Biochemist: The target is the antitoxin HicB from Peptoniphilaceae: MKYLKHNGYIGDINFSEEDNLYYGKIQGIYAIVAYDGKNLEELKEDFKEAIKSYEEDFETEKAIKSFDDALVV

The starting antibody Fv, with heavy (HC) and light (LC) chains each numbered sequentially, is: VH: EVQLVQSGAEVKKPGSSVKVSCKASGYTFRDHAISWVRQAPGQGLEWMGEIIPKYGRTYYAQKFQGRVTITADESTSTAYMELSSLRSEDTAVYYCARALRYVLFDLLYWGQGTLVTVSS VL: NFMLTQPHSVSESPGKTVTISCTRSSGIMNPNTVQWYQQRPGSAPTTVIYGGNQRPSGVPDRFSGSIDSSSNSASLTISGLKTEDEADYYCQSVDLSLNSLVFGGGTKLTVL

A model of the two together, with the target as the first chain:
């Protein structure tokens, strides 16, 4: 199973045949942050943009949770 | 300014379907999820589902899985919620609400609501 | 798979401070997923707190949100109460396992 990694965030990679679309969610955080793309290149760019947007919407100290804390949930 | 304008009130018979529209303006429609939330008379808020318009990706509450269909049309900046097999307990005000970019379920802007009355 | 419990009603005098609680029944309250909505009679909800403690543009700073991990709860605090604050208030959090929203039952605030 492959994962996206960027700026300390990890995201999964899935494909929807119904929508003909790659999609995923950021793993190990206290929010549901979703990204998608028509191909893997667009998926990677959307993942990076999702991270940027998430960090802008939340103070870094509140938004940066230990992955250990999120994984225990 | 962000606005969500919903279609008008509807009166429906049991067993029929209703489709409520939510026209968005004042932001880039495809970038933000739209949730649908209902409120029966004298009751609290109940989440039905959410769509990310960019690619039509949807999430549904388990209670409504199989009865609700949420869609979006980027060309008109409009989201739709269709609820089938209507019953009297589906009488409610139905709201659309816009989320943060990428962060699902953090609803910031709400439509005015659409009253759907289901009676024989 | 959890519930959010709010007091059914609270009341307080103009100029005073009120706190409305929202307690999660199981699992850890996720601070970044907590929202608070105000709903005046006959009106749509409006968001007064997002991300646990952030105010949308236009919401007065007398509205504040907080999380208490020891009681597994969130709180909405309204200081300097005004008669216009009389409304129903709903908390919300996210069920991360189901990708779904959970609303509290709502609290009717009366300003006497």
């Amino acid at each position: 199973m492959k994962y996206l990694k960027h700026n300390g965030y990890i995201g999964d990679i899935n494909f929807s045949e119904e929508d003909n679309l790659y999609y995923g969610k950021i793993q190990g955080i206290y929010a549901i942050v979703a990204y998608d793309g028509k191909n893997l290149e667009e998926l990677k760019e959307d993942f990076k943009e999702a991270i940027k947007s998430y960090e802008e919407d939340f103070e870094t100290e509140k938004a940066i949770k230990s992955f250990d804390d999120a994984l225990v949930v | 300014e962000v606005q969500l304008v919903q279609s008008g009130a509807e009166v429906k018979k049991p067993g029929s379907s209703v489709k409520v529209s939510c026209k968005a303006s004042g932001y880039t429609f495809r970038d933000h999820a739209i949730s649908w939330v209902r409120q029966a008379p004298g009751q609290g808020l109940e989440w039905m589902g959410e769509i990310i318009p960019k690619y039509g990706r949807t999430y549904y509450a388990q209670k409504f899985q199989g009865r609700v269909t949420i869609t979006a049309d980027e060309s008109t900046s409009t989201a739709y919620m269709e609820l089938s097999s209507l019953r009297s307990e589906d009488t409610a005000v139905y709201y659309c609400a816009r989320a943060l970019r990428y962060v699902l379920f953090d609803l910031l802007y709400w439509g005015q609501g659409t009253l759907v009355t289901v009676s024989s | 798979n959890f519930m959010l419990t709010q007091p059914h009603s609270v009341s307080e005098s103009p100029g005073k401070t009120v706190t409305i609680s929202c307690t999660r029944s199981s699992g850890i309250m996720n601070p970044n997923t907590v929202q608070w909505y105000q709903q005046r009679p006959g009106s749509a909800p409006t968001t007064v707190i997002y991300g646990g403690n952030q105010r949308p543009s236009g919401v007065p700073d007398r509205f504040s949100g907080s999380i208490d991990s020891s009681s597994n709860s969130a709180s909405l605090t309204i200081s300097g109460l005004k008669t216009e604050d009389e409304a129903d208030y709903y908390c919300q959090s996210v069920d991360l396992s189901l990708n779904s929203l959970v609303f509290g039952g709502g609290t009717k605030l009366t300003v006497l």

Structural biologist: All structures and binding effects here are predictions from modelled interfaces, not measurements.

Biochemist: What does proline in place of HC Val103 do?

Structural biologist: The valine grazes target Ala31, Ile32, Val33, Tyr54 and Phe58. Predicted binding is weaker. No reliable pose emerges, but proline may distort CDR-H3.

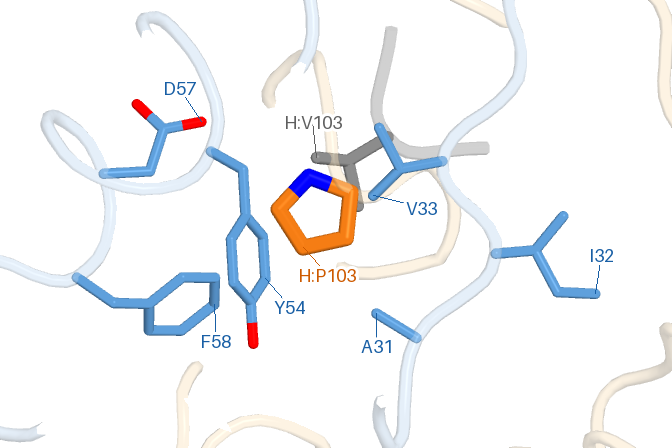
Proline (orange) in place of HC Val103 (gray), with target Val33, Tyr54 and Phe58 in blue. These views use one predicted model apiece and draw its polar contacts as dashes; the description keeps to bonds found in a majority of the models.

Biochemist: And tryptophan in place of HC Val103, asparagine in place of HC Leu104 and lysine in place of LC Gly51?

Structural biologist: The leucine pairs backbones with target Ile32 and packs against Ile32 and Ala34; the glycine skims target Phe58. This is a predicted loss. The pose is uncertain, though crowding or lost hydrophobic contact could contribute.

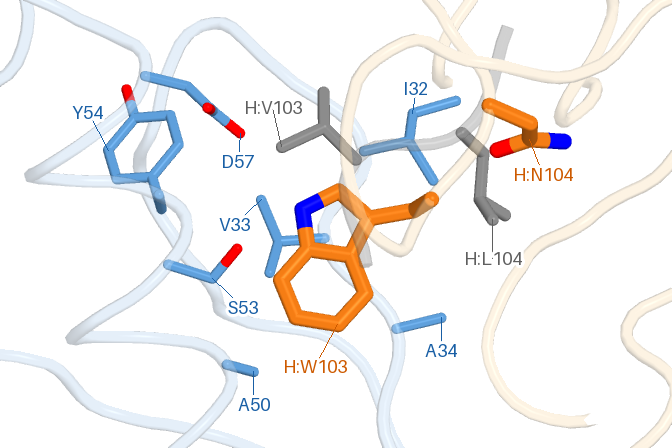
HC Trp103 and Asn104 overlaid on the earlier pose, near target Ile32, Ala34 and Tyr54.

Biochemist: Lysine in place of HC Val103, glycine in place of LC Gln54 and tryptophan in place of LC Leu96?

Structural biologist: The glutamine brushes target Glu59, and the leucine rests on target Ala31 and Ile32. Predicted binding is weaker, with no dependable structure. Burying lysine's charge may be costly.

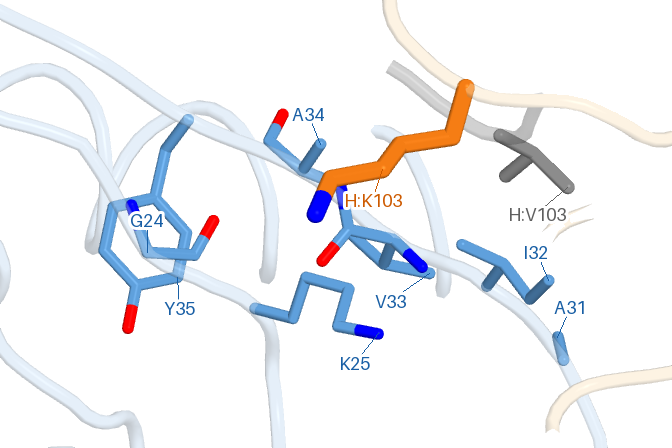
HC Lys103 overlaid on the earlier pose, near target Ile32 and Val33.

Biochemist: What about isoleucine in place of HC Arg57?

Structural biologist: The arginine forms a salt bridge with target Asp19 and lies against Tyr23. The substitution is predicted to be harmful. Its geometry is unresolved, but losing the charge pair is a plausible cause.

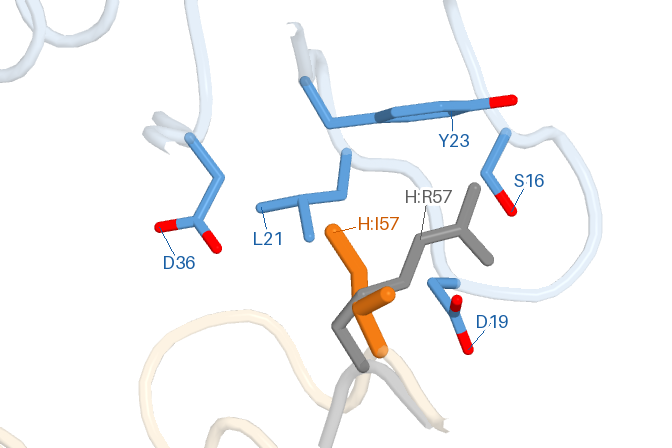
HC Ile57 overlaid on the earlier pose, near target Asp19 and Tyr23.

Biochemist: Leucine in place of HC Ile52, phenylalanine in place of HC Tyr55 and proline in place of HC Phe105?

Structural biologist: HC Ile52 has no steady contact, HC Tyr55 covers target Leu21 and Asp36 through Lys38, and HC Phe105 meets target Ile32. The mutant shows a predicted loss. Without a trustworthy pose, strain from proline is only a guess.

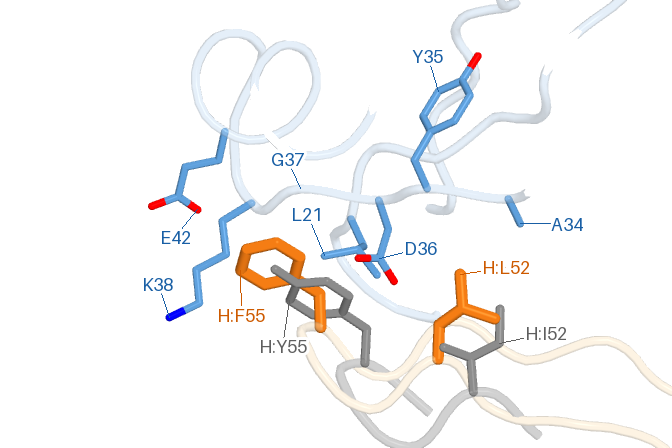
HC Phe55 and Leu52, with target Leu21, Asp36 and Lys38.

Biochemist: Phenylalanine in place of HC Tyr59, alanine in place of HC Tyr102 and leucine in place of LC Asp95?

Structural biologist: Only HC Tyr102 engages steadily, pairing backbones with target Ala34, hydrogen-bonding to Asp46 and lying along the target helix through Ser53. Predicted binding is much weaker. No clear pose results, but removing that ring probably matters most.

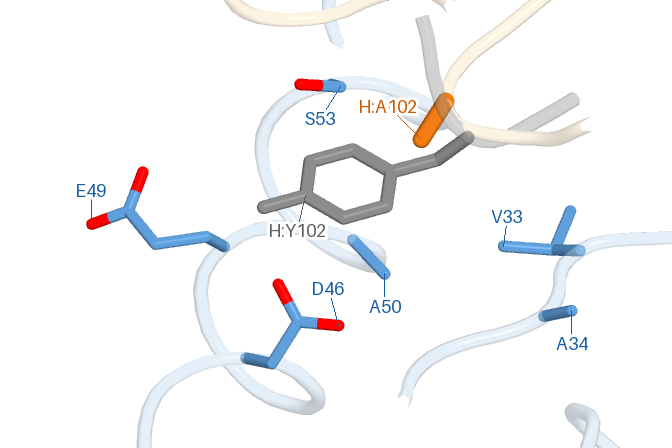
HC Ala102, with target Ala34, Asp46 and Ala50.

Biochemist: Lysine in place of LC Gln54?

Structural biologist: That glutamine only just reaches target Glu59. This is a predicted gain, and the mutant becomes the current lead. Lysine forms a salt bridge with target Glu59 and packs against Asp57 and Phe58, so its charge may suit this acidic patch, at least in this design.

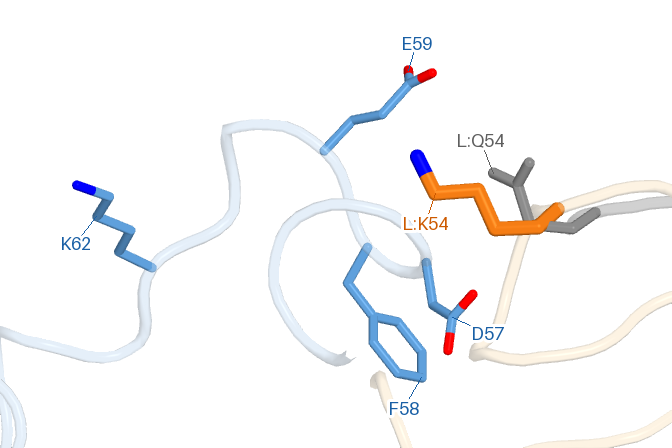
LC Lys54, with target Asp57, Phe58 and Glu59.

Biochemist: Phenylalanine in place of HC Leu104?

Structural biologist: The leucine sits on target Ile32 and Ala34. Predicted binding is much weaker than the current lead's. The pose is unsettled; a rigid ring may fit poorly beside the paired backbones.

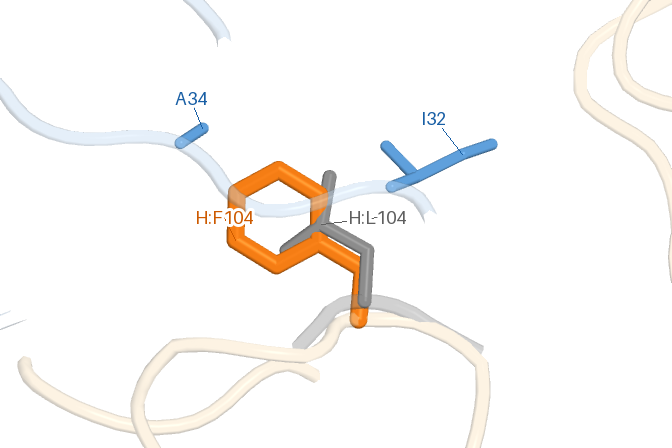
HC Phe104, with target Ile32 and Ala34.

Biochemist: Asparagine in place of both HC Ile52 and HC Asp106, with glutamine in place of LC Leu96?

Structural biologist: The isoleucine lacks a steady partner, the aspartate grazes target Phe58, and the leucine contacts target Ala31 and Ile32. A large predicted gain makes this the current lead. LC Gln96 makes backbone-mediated hydrogen bonds with target Lys25 and Tyr30, HC Asn106 packs against target Phe58, and HC Asn52 brushes target Asp36. HC Tyr55 also gains a hydrogen bond to target Glu42. New bonds and less negative charge near an acidic surface may both help.

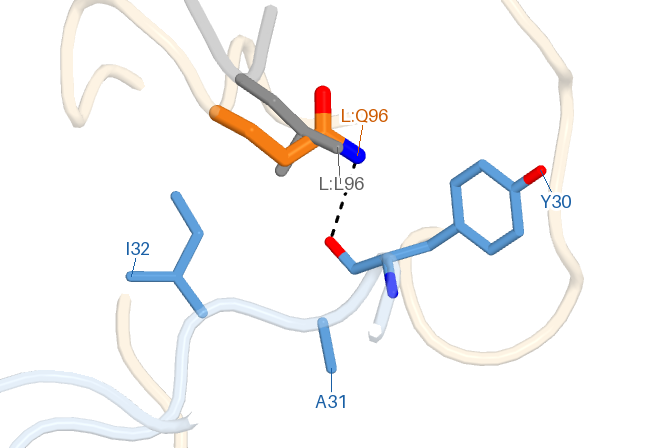
LC Gln96, with target Tyr30, Ala31 and Ile32.

Biochemist: Valine in place of HC Tyr59, proline in place of HC Tyr102 and serine in place of LC Gln96?

Structural biologist: HC Tyr59 now skims target Ala34, while the other two make the hydrogen bonds just described. The predicted loss is large. Proline still touches the helix but loses the bonds to target Ala34 and Asp46, serine keeps only glancing contacts, and valine has no steady ones. The missing bonds probably contribute.

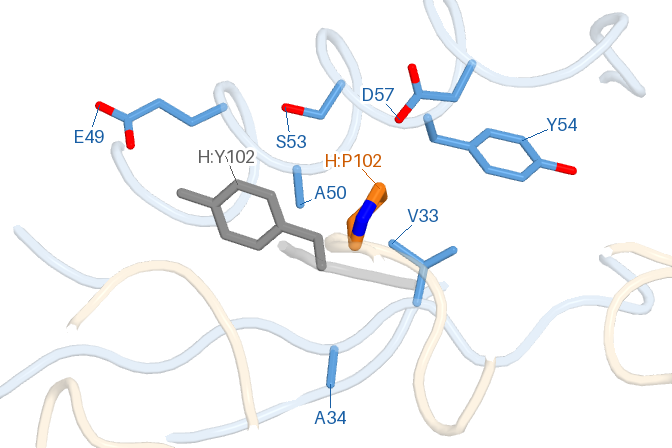
HC Pro102, with target Ala34, Ala50 and Ser53.

Biochemist: Glutamate in place of both HC Val103 and LC Ile28, with leucine in place of LC Val34?

Structural biologist: HC Val103 packs against target Tyr54 and Phe58, LC Ile28 meets target Tyr30, and LC Val34 has no stable contact. Predicted binding is much weaker. Both glutamates find hydrogen bonds, but HC Glu103 lies near target Asp57, suggesting repulsion, and HC Asn106 loses target Phe58.

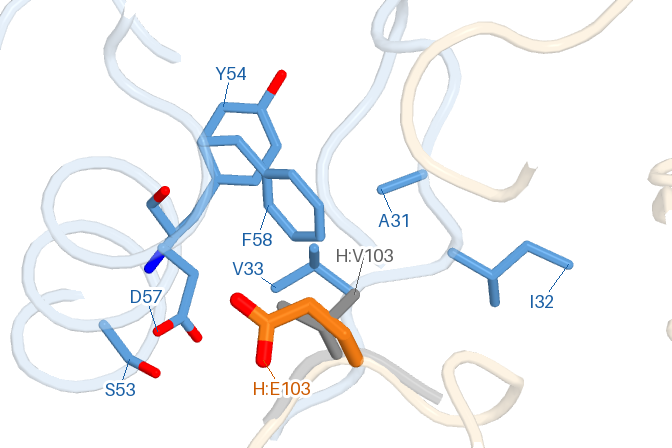
HC Glu103, with target Tyr54, Asp57 and Phe58.

Biochemist: What about leucine in place of LC Gln96, alone?

Structural biologist: The glutamine bonds with target Lys25 and Tyr30. Reverting it is predicted to be harmful. Leucine packs against target Ala31 and Ile32 without those bonds, and LC Asn32 loses its bonds to target Glu59 and Glu61. This isolates a contribution from glutamine, probably through its polar network.

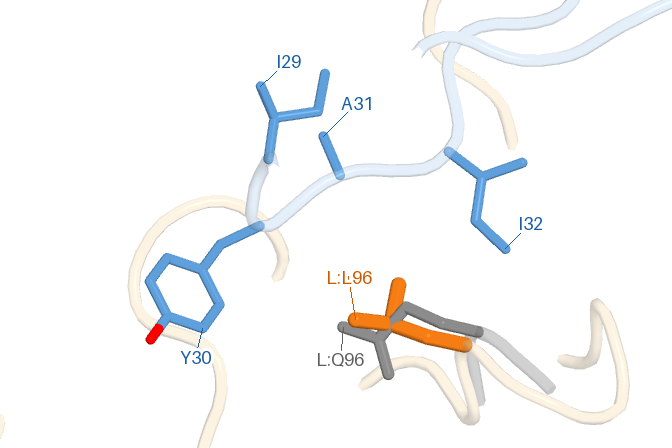
LC Leu96, with target Tyr30, Ala31 and Ile32.

Biochemist: Glycine in place of both LC Asn30 and LC Asn32, with isoleucine in place of LC Thr33?

Structural biologist: LC Asn30 and Thr33 touch target Tyr30; LC Asn32 hydrogen-bonds to target Tyr54, Glu59 and Glu61. Predicted binding is about the same, so the current lead stays. The glycines make little contact, but isoleucine reaches target Ala31 and LC Gln96 gains hydrogen bonds, perhaps compensating.

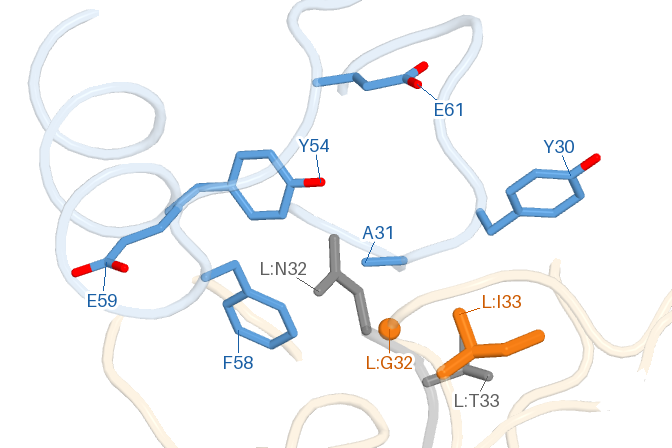
LC Gly32 and Ile33, with target Tyr30, Ala31 and Phe58.

Biochemist: Asparagine in place of HC Lys54, glutamate in place of HC Leu108 and histidine in place of LC Tyr50?

Structural biologist: The lysine forms a salt bridge with target Asp46, the leucine has no steady partner, and the tyrosine grazes target Asp57 and Phe58. Predicted binding is stronger, making this the current lead. Histidine packs against target Phe58, asparagine brushes target Asp36, and glutamate makes no lasting contact. HC Arg101 now pairs with target Asp46, which may offset the lost bridge. No single substitution can take the credit.

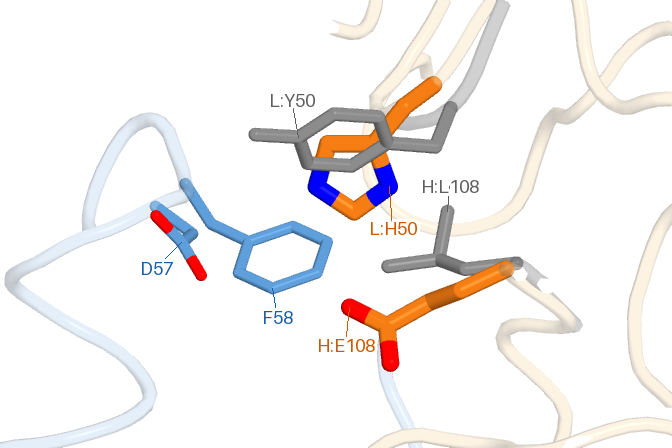
LC His50 and HC Glu108, with target Asp57 and Phe58.

Biochemist: Serine in place of HC Tyr55, methionine in place of LC Gln96 and aspartate in place of LC Asn99?

Structural biologist: The tyrosine covers the target's Leu21 patch, the glutamine bonds to target Lys25 and the Ile29 to Ala31 backbone, and the asparagine also bonds to Lys25. The combination is predicted to be harmless, but is not kept. Serine hydrogen-bonds to target Asp36, methionine lies along target Tyr30 to Ile32, and aspartate forms a salt bridge with target Lys25. These may balance the lost contacts.

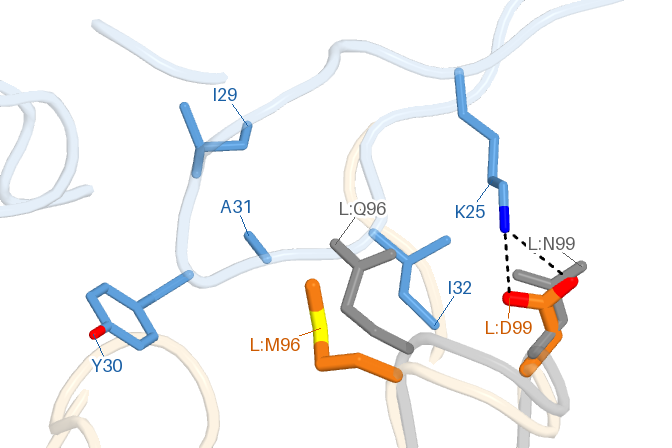
LC Met96 and Asp99, with target Lys25, Tyr30 and Ile32.

Biochemist: Phenylalanine in place of HC Leu104, leucine in place of LC Val94 and aspartate in place of LC Asn99?

Structural biologist: HC Leu104 and LC Val94 share target Ile32, while LC Asn99 bonds to target Lys25. The result is a large predicted loss. Phenylalanine keeps leucine's contacts and LC Leu94 adds target Ala31, but aspartate makes no bridge and LC His50 loses target Phe58. Crowding would fit phenylalanine's earlier result, although its own contacts do not explain the loss.

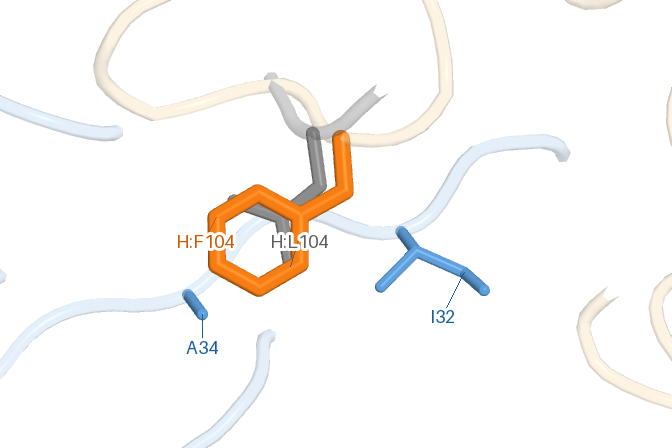
HC Phe104, with target Ile32 and Ala34.

Biochemist: Glutamate in place of LC Lys54?

Structural biologist: In the current lead, this lysine only skims target Asp57, Phe58 and Glu59. Predicted binding is essentially unchanged, and lysine stays. Glutamate just grazes target Asp57. With the earlier salt bridge already absent, charge here seems to matter little.

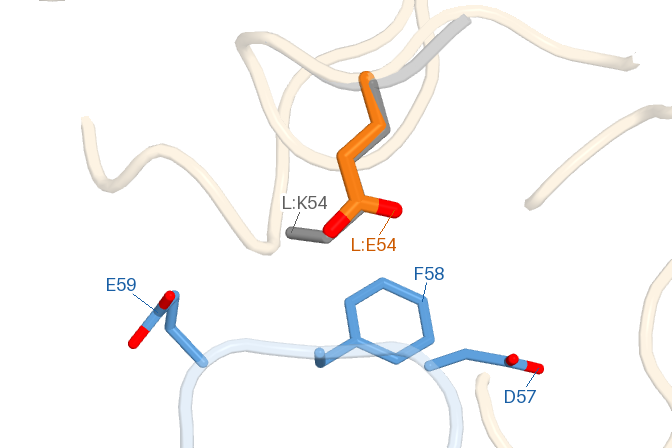
LC Glu54, with target Asp57, Phe58 and Glu59.

Biochemist: Serine in place of HC Tyr55, glutamate in place of LC Ile28 and isoleucine in place of LC Thr33?

Structural biologist: The tyrosine covers target Leu21 and bonds to Glu42; both LC residues touch target Tyr30. The mutant is predicted to be neutral and is not carried forward. Serine and HC Asn52 hydrogen-bond to target Asp36, possibly making up for the ring. Both LC replacements still contact target Tyr30, with glutamate adding a hydrogen bond.

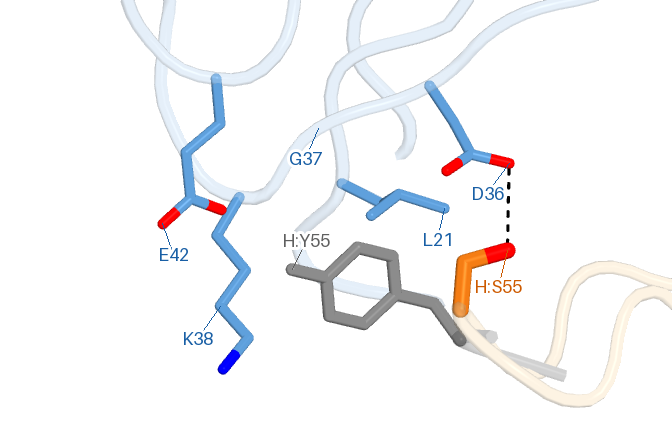
HC Ser55, with target Leu21, Asp36 and Glu42.

Biochemist: Which design ranks highest overall?

Structural biologist: The one carrying HC Asn52, Asn54, Asn106 and Glu108 with LC His50, Lys54 and Gln96. Its interface is modelled with confidence, and its predicted binding is much stronger than the starting design's: VH: EVQLVQSGAEVKKPGSSVKVSCKASGYTFRDHAISWVRQAPGQGLEWMGEINPNYGRTYYAQKFQGRVTITADESTSTAYMELSSLRSEDTAVYYCARALRYVLFNLEYWGQGTLVTVSS VL: NFMLTQPHSVSESPGKTVTISCTRSSGIMNPNTVQWYQQRPGSAPTTVIHGGNKRPSGVPDRFSGSIDSSSNSASLTISGLKTEDEADYYCQSVDQSLNSLVFGGGTKLTVL

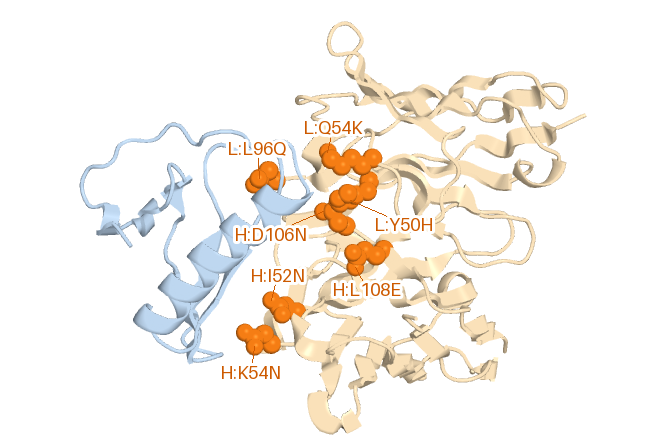
The final complex, with the target pale blue, the binder pale orange and substituted side chains as orange spheres.

Biochemist: What does this target want from a binder?

Structural biologist: The predictions favor a CDR-H3 that pairs backbones with target Ile32 and Ala34, with tyrosine at HC 102 against the helix, a small hydrophobic valine at HC 103 and leucine at HC 104. They also favor arginine at HC 57 and glutamine over leucine at LC 96, where it can bond to the target's loop backbone. Packing against target Phe58 accompanies each predicted gain.

HC 55 and LC 28, 30, 32 and 33 tolerate change in some combinations, as does LC 96 with methionine, and the value of positive charge at LC 54 depends on its surroundings. The predictions argue against proline in the contacting stretch of CDR-H3, charge or bulk at HC 103, and phenylalanine at HC 104.